Swaps in a minibinder against nuclear transport factor 2

The target is nuclear transport factor 2: MSFPEIARAFVSHYYPTFDSGLSARNNLASLYRPESMLTWESNQVQGTQNIIAQLTKPGLEKVKHAVTTTDAQPSPGNGVVVVVTGSMVIDEAYDKPLTFTETFHLQPIPGQPGGFFVYNQIFKLILG

The starting minibinder is: RWSEDTKLFLLHIIVRQPAGDIERAERVLERIFGDEDPEELRRLRDELHRMIPDYRRELRRRQ

Here is the predicted structure of the unmutated complex.
Amino acid sequence: MSFPEIARAFVSHYYPTFDSGLSARNNLASLYRPESMLTWESNQVQGTQNIIAQLTKPGLEKVKHAVTTTDAQPSPGNGVVVVVTGSMVIDEAYDKPLTFTETFHLQPIPGQPGGFFVYNQIFKLILG
Amino acid sequence: RWSEDTKLFLLHIIVRQPAGDIERAERVLERIFGDEDPEELRRLRDELHRMIPDYRRELRRRQ
Repeated sequence: MSFPEIARAFVSHYYPTFDSGLSARNNLASLYRPESMLTWESNQVQGTQNIIAQLTKPGLEKVKHAVTTTDAQPSPGNGVVVVVTGSMVIDEAYDKPLTFTETFHLQPIPGQPGGFFVYNQIFKLILG
Repeated sequence: RWSEDTKLFLLHIIVRQPAGDIERAERVLERIFGDEDPEELRRLRDELHRMIPDYRRELRRRQ
């Protein structure tokens, strides 16, 4: 698959899985490795367990993402950089959508042709 | 309507964002929570003010 197709496939899996509740969100653990790092609003965590703990913190139980844009670029090592903009609604507060941007750096999984993992990820709410 | 956990979660973000001073944090608080009841907005502002010293201590430990 081309890097734009890889990015679209990833985004189409990530957000619906995230948005299907905490139990389904824990299944995102398979996207991460011990070297993976997430920066969530300037809080840096590393490794699958710490990353999933961040994504399942209290206050994030009910989330729906609406992706507005997805852009991608190739990166060294056959990786893919993905930049997403959109809105998220927390606690079904549809009258108060929050704008976000998110970046994923996807890298091939060694020994798994066509498989990618999240090497780095940055999430930011755009509040003001 | 946001839950208490969600309000606290957002307050932590408001405290942590760049520019980091209390006046900017208060402007963002008003933008995000300005349509709350006046008593609830005051409560959230008080909580924000309690969180800022804790965050500043955290930053010093990371350095």

All structures here, and all verdicts on whether a swap strengthens, weakens or maintains binding, are computed rather than measured.

1. The binder swaps D5H, V28S, R31E and D35P make predicted affinity fall sharply. In the starting design, V28 rests against target L127, R31 hydrogen bonds to that residue's backbone, D35 forms a salt bridge with target K96, and D5 touches target P58. The variant cannot be placed reliably, so its contacts are unknown, but giving up a nonpolar contact and a charge pair together is plausibly costly.

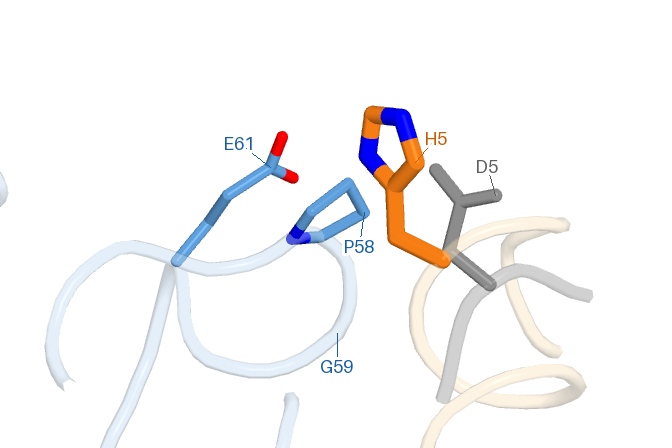
D5H beside target P58, G59 and E61, with the old side chain in gray, the new one in orange and target residues in blue. The close-ups each come from a single predicted structure, whose polar contacts are dashed; a bond that most other predictions lack is treated as absent in the text.

2. With L10F, I14L, R31S and I32R, the starting design is predicted to bind more weakly. F10 leans on target L127 where L10 met target L98, while R32 leaves L127 for target K96, P97 and L98. S31 loses the hydrogen bond to the L127 backbone, and binder W2 and Q17 also shed contacts. The new interactions apparently fail to repay these losses, and the starting design stays.

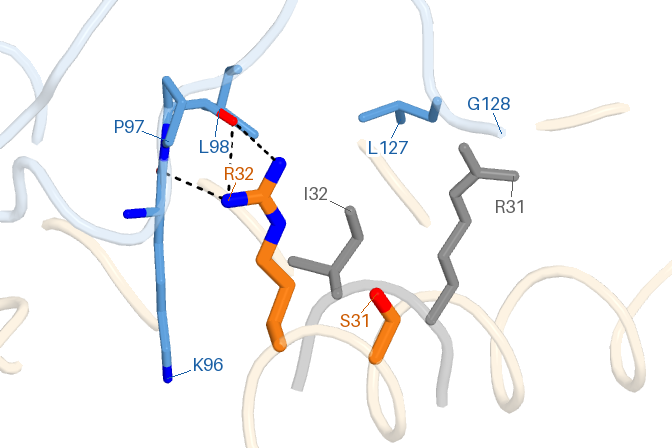
I32R and R31S with target K96, P97, L98, L127 and G128.

3. The variant carrying S3K and F9M is predicted to bind more tightly. K3, in the opening loop, keeps the backbone hydrogen bond to target D91 and trades serine's additional bond there for a salt bridge with target E61. In helix 1, M9 retains contact with target W40 and L60 and adds K57 and G59, perhaps because a flexible chain follows this surface better than a rigid ring. Either swap could be responsible, and both enter the best design so far.

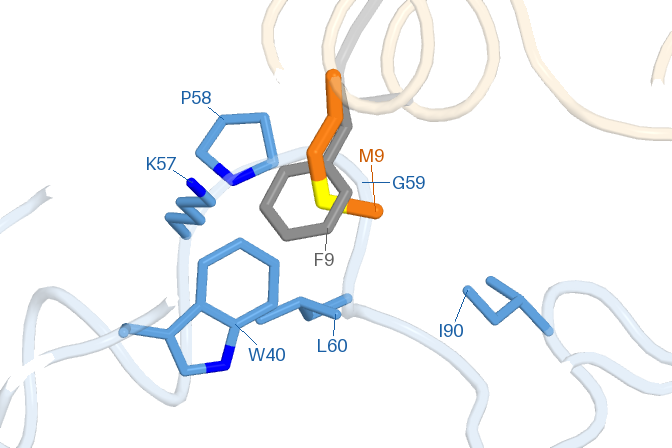
F9M among target W40, K57, G59 and L60.

4. Adding R1Y, D5I, L10Y and I32Y is predicted to be very harmful. R1Y removes the charge that pairs with target D95, and D5I alters the contact with target P58. Tyrosine also brings bulk where L10 grazes target L98 and L125, and where the I32 backbone bonds to target K96. Crowding is possible, but there is no trustworthy pose to confirm it.

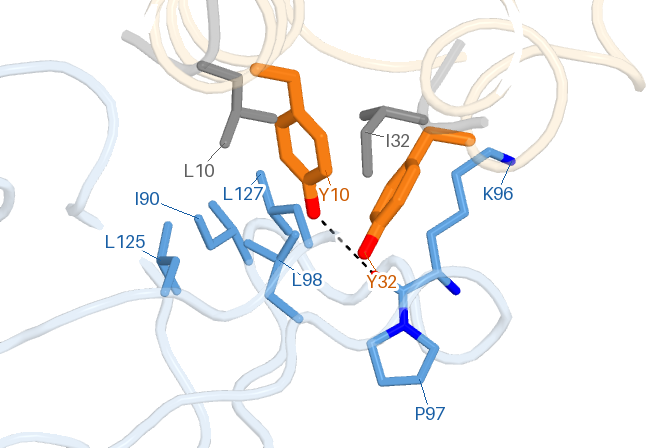
I32Y and L10Y near target K96, L98, L125 and L127.

5. R1N with I32V is expected to give a far weaker binder. Asparagine cannot reproduce the salt bridge from R1 to target D95, whereas valine in helix 2 could in principle keep the backbone hydrogen bond to target K96. No dependable binding geometry emerges, and the old contacts do not fully explain so large a drop.

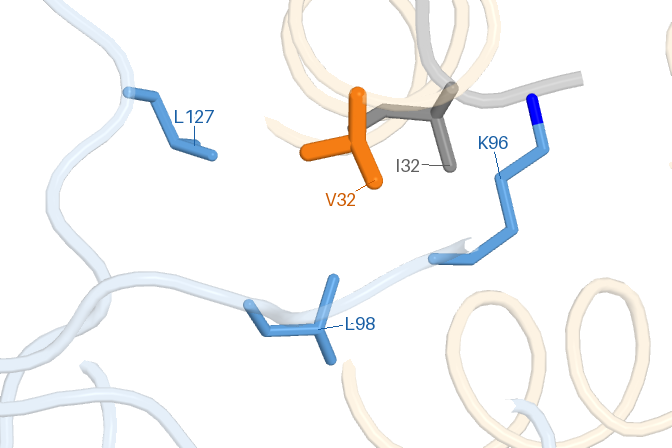
I32V next to target K96, L98 and L127.

6. Predicted affinity falls steeply with M9Q and I13N. These positions lie a turn apart on helix 1 and both press against target W40, with M9 also reaching target L60 and I13 target L127. The variant's placement is uncertain, but polar amides are probably poor partners for this greasy patch, since burying them costs hydrogen bonds to water.

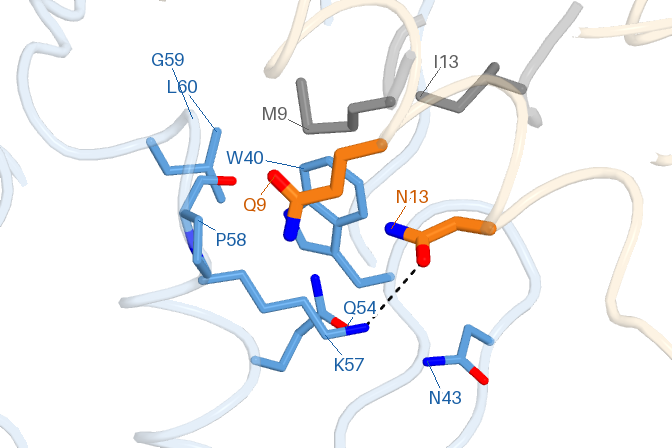
M9Q and I13N with target W40, N43, K57 and L60.

7. The combination of L10R, I13A, I14V and D35G is predicted to bind much more weakly. Alanine removes most of the side chain that covers target W40, E41 and L127, and glycine forfeits the salt bridge to target K96. R10 introduces a charge near target L98 and L125, while I14 has only a glancing contact to lose. Without a reliable pose, the blame cannot be divided.

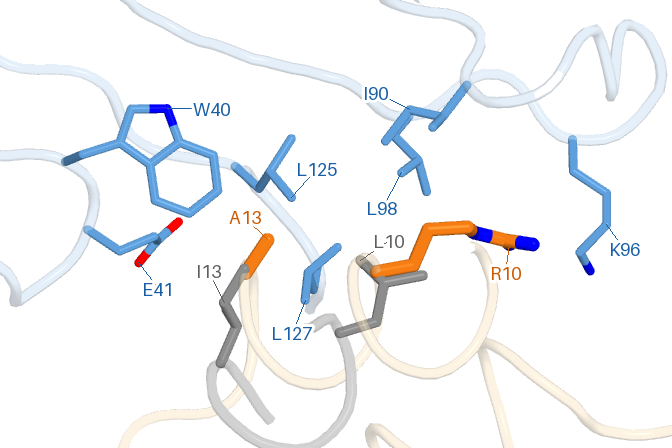
I13A and L10R, laid onto the earlier design's pose, with target W40, E41, L98, L125 and L127.

8. Swapping in R1L and I14R is predicted to do substantial harm. Leucine cannot pair with target D95 as R1 does, and arginine puts a long, charged side chain where I14 only brushes target L127. Either might unsettle the complex, but the modelled arrangement is too uncertain to say which.

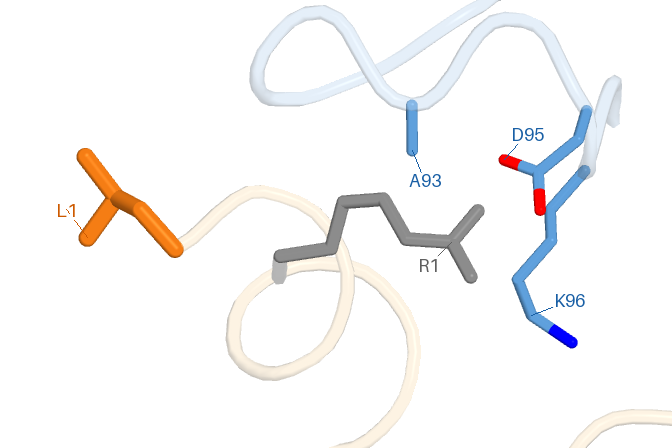
R1L, overlaid on the earlier design's pose, beside target A93, D95 and K96.

9. R1K plus T6D is expected to make a weaker binder. T6, in helix 1, hydrogen bonds to target D91 and the backbone of target G59. D6 loses both bonds and sets a negative charge beside D91, and binder W2 and K3 lose their hydrogen bonds to target I90 and D91. Repulsion is a likely contributor, although K1, despite staying positive, also drops the salt bridge to target D95.

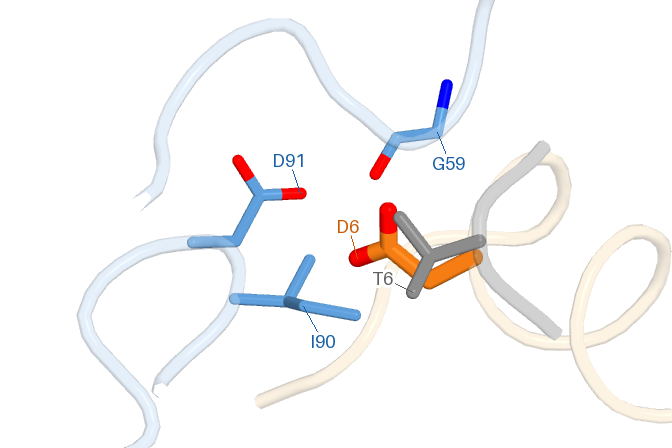
T6D with target G59, I90 and D91.

10. Together, K3S and R16E are predicted to be harmless, with binding about the same. S3 gives up the salt bridge to target E61 but regains its extra hydrogen bond to target D91, and E16 bonds to target S42 just as R16 does. These polar contacts seem exchangeable, even though binder W2 slips off D91 and I13 off target L127. Neither swap is kept.

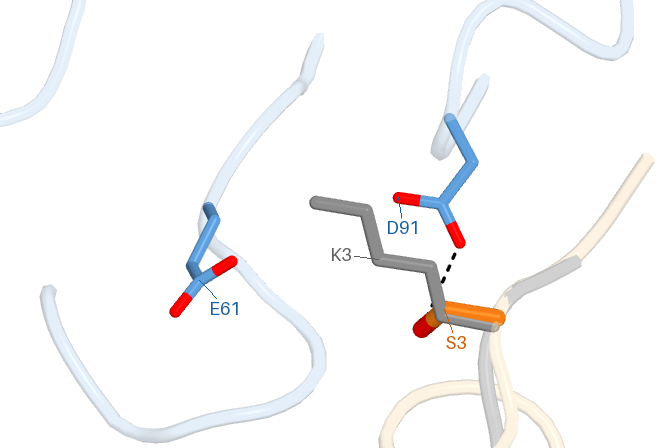
K3S beside target E61 and D91.

11. With L10Q, Q17M, R24K and V28R, predicted affinity falls a long way. In helix 2 of the best design so far, V28 sits against target L127 and R24 hydrogen bonds to the backbone of target G128, while L10 and Q17 make only light contact. The variant has no well-defined pose. One plausible cause is that Q10 and R28 present polar groups to the target's leucines.

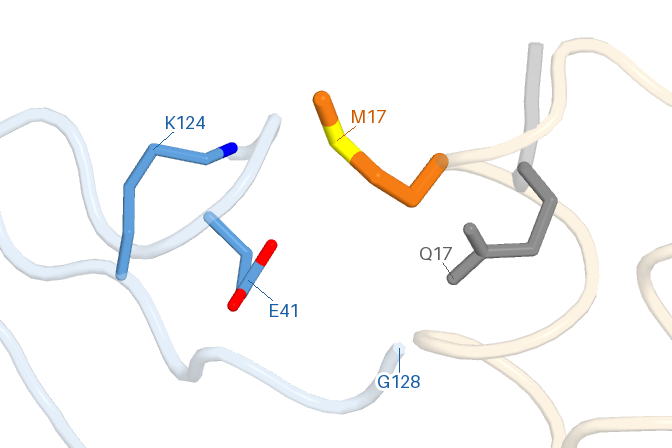
Q17M, placed on the earlier design's pose, near target E41, K124 and G128.

12. Predicted affinity rises with D5P, R16Q, R50A and L59Q. P5 still meets target P58 but removes a negative charge close to target E61, and proline is often comfortable at the start of a helix. Q16 only skims target S42 where R16 bonds to it, while neighbouring Q17 gains a hydrogen bond to target E41. Binder positions 50 and 59 make no lasting target contact. Relief of repulsion is a reasonable guess, though no swap is isolated, and all four join the best design so far.

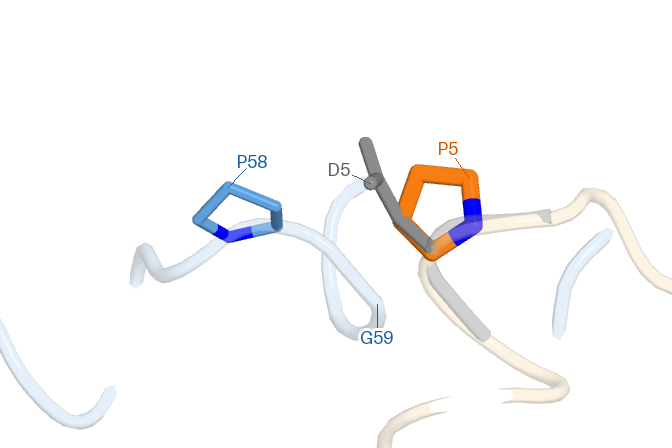
D5P against target P58 and G59.

13. The P5Q and M9Y variant is predicted to bind far more weakly. Q5 keeps the contact with target P58. Y9 hydrogen bonds to target W40 and still touches target L60, but loses methionine's packing against W40, K57 and G59, and binder I13 comes away from W40 too. This suggests that a new hydrogen bond is poor compensation for close nonpolar packing around the tryptophan.

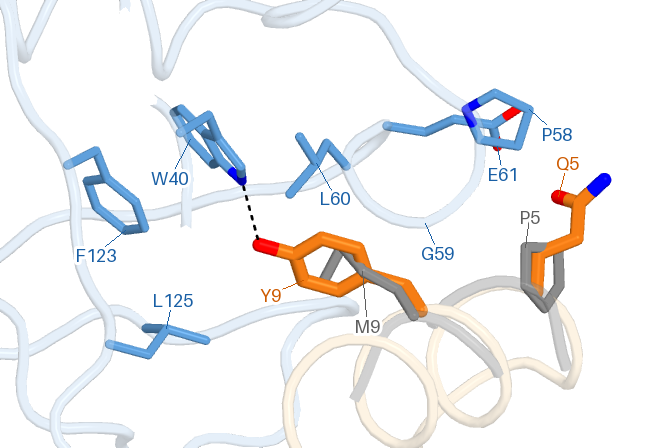
M9Y and P5Q with target W40, P58, G59 and L60.

14. R1S and R62A leave predicted affinity essentially unchanged. In the best design so far, R1 no longer pairs with target D95 and merely grazes target D91 and A93, so serine, which still grazes D91, presumably has little to lose. Binder position 62, in helix 4, has no consistent target contact either way. The swaps are not carried forward.

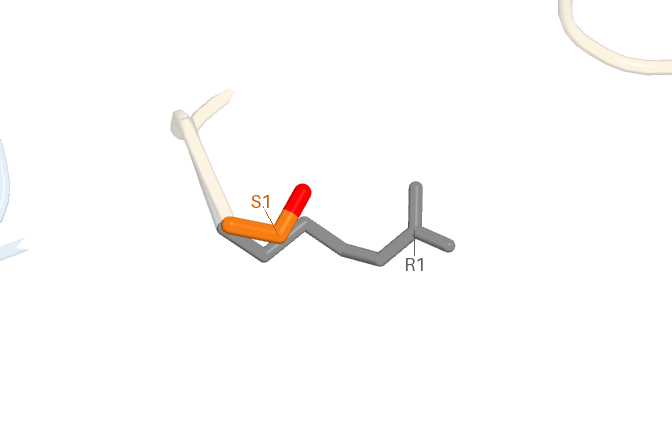
R1S, with no target residue near enough to be drawn.

15. A much weaker binder is expected from R1T, Q17F, R31V and D35P. Phenylalanine cannot make Q17's hydrogen bonds to target E41 and the L125 backbone, valine cannot replace R31's bond to the target L127 backbone, and proline has no charge to offer target K96. No convincing pose is found, but the combined loss of these polar links is a likely explanation.

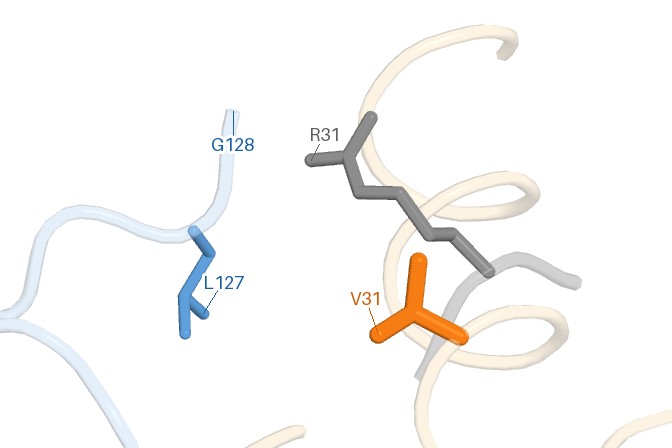
R31V, laid over the earlier design's pose, with target L127 and G128.

16. The set M9D, Q16E, Q17R and E47I is predicted to be severely harmful. Aspartate puts a charge where M9 nestles against target W40 and L60, which probably carries a heavy cost in shedding water. R17 may also disturb the bonds to target E41 and L125, whereas binder Q16 and E47 have little or no contact to lose. The variant's own contacts cannot be modelled with confidence.

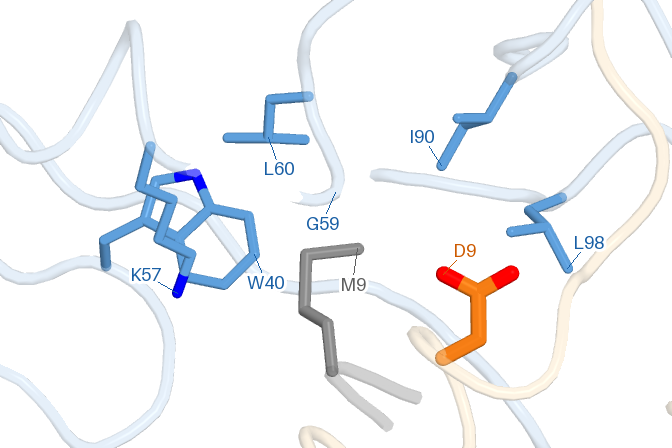
M9D, superimposed on the earlier design's pose, among target W40, K57, G59 and L60.

17. With K3S, P5V, P53E and R62A, the binder is predicted to bind more weakly. S3 keeps the backbone bond to target D91 and exchanges packing there for another hydrogen bond, V5 still touches target P58, and binder positions 53 and 62 stay off the interface. The contacts do not explain the decline. Since K3S and R62A each appear in a harmless variant, losing the prolines' backbone rigidity may be what matters.

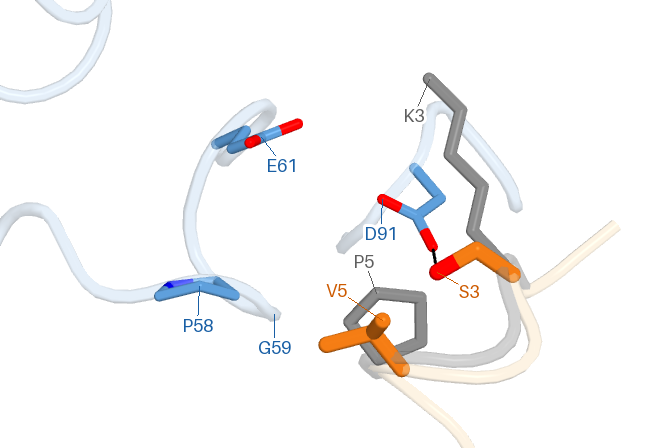
K3S and P5V with target P58, G59, E61 and D91.

The best design overall is variant 12, which carries S3K, D5P, F9M, R16Q, R50A and L59Q. It has a confidently modelled interface and is predicted to bind far more tightly than the start.

Its sequence is: RWKEPTKLMLLHIIVQQPAGDIERAERVLERIFGDEDPEELRRLRDELHAMIPDYRREQRRRQ

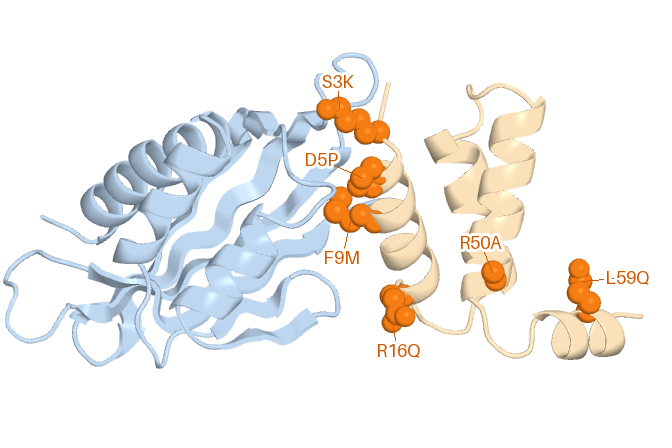
The whole final complex, with the target in pale blue, the binder in pale orange and side chains that differ from the start as orange spheres.

Because swaps are tested in groups, preferences at single positions are inferences. The predictions favor a nonpolar core: flexible M9 and branched I13 around target W40, L10 on target L98, V28 and I32 on target L127, and the large ring of W2 against target I90, A93, K96 and L98. Around that core they favor polar partners, with T6 bonding to target D91, Q17 to target E41 and the L125 backbone, R24 and R31 to the backbone of the target's last residues, and acidic D35 pairing with target K96. Uncharged proline appears to suit position 5, beside target P58.

Binder positions 3 and 16 seem to accept more than one polar side chain, and position 1 tolerates serine in a design where it has no salt bridge to lose. The predictions argue against polar or charged replacements in the core, tyrosine at position 9, a shortened side chain at 13, an acid at 6 beside target D91, and stripping away several of the surrounding polar links at once.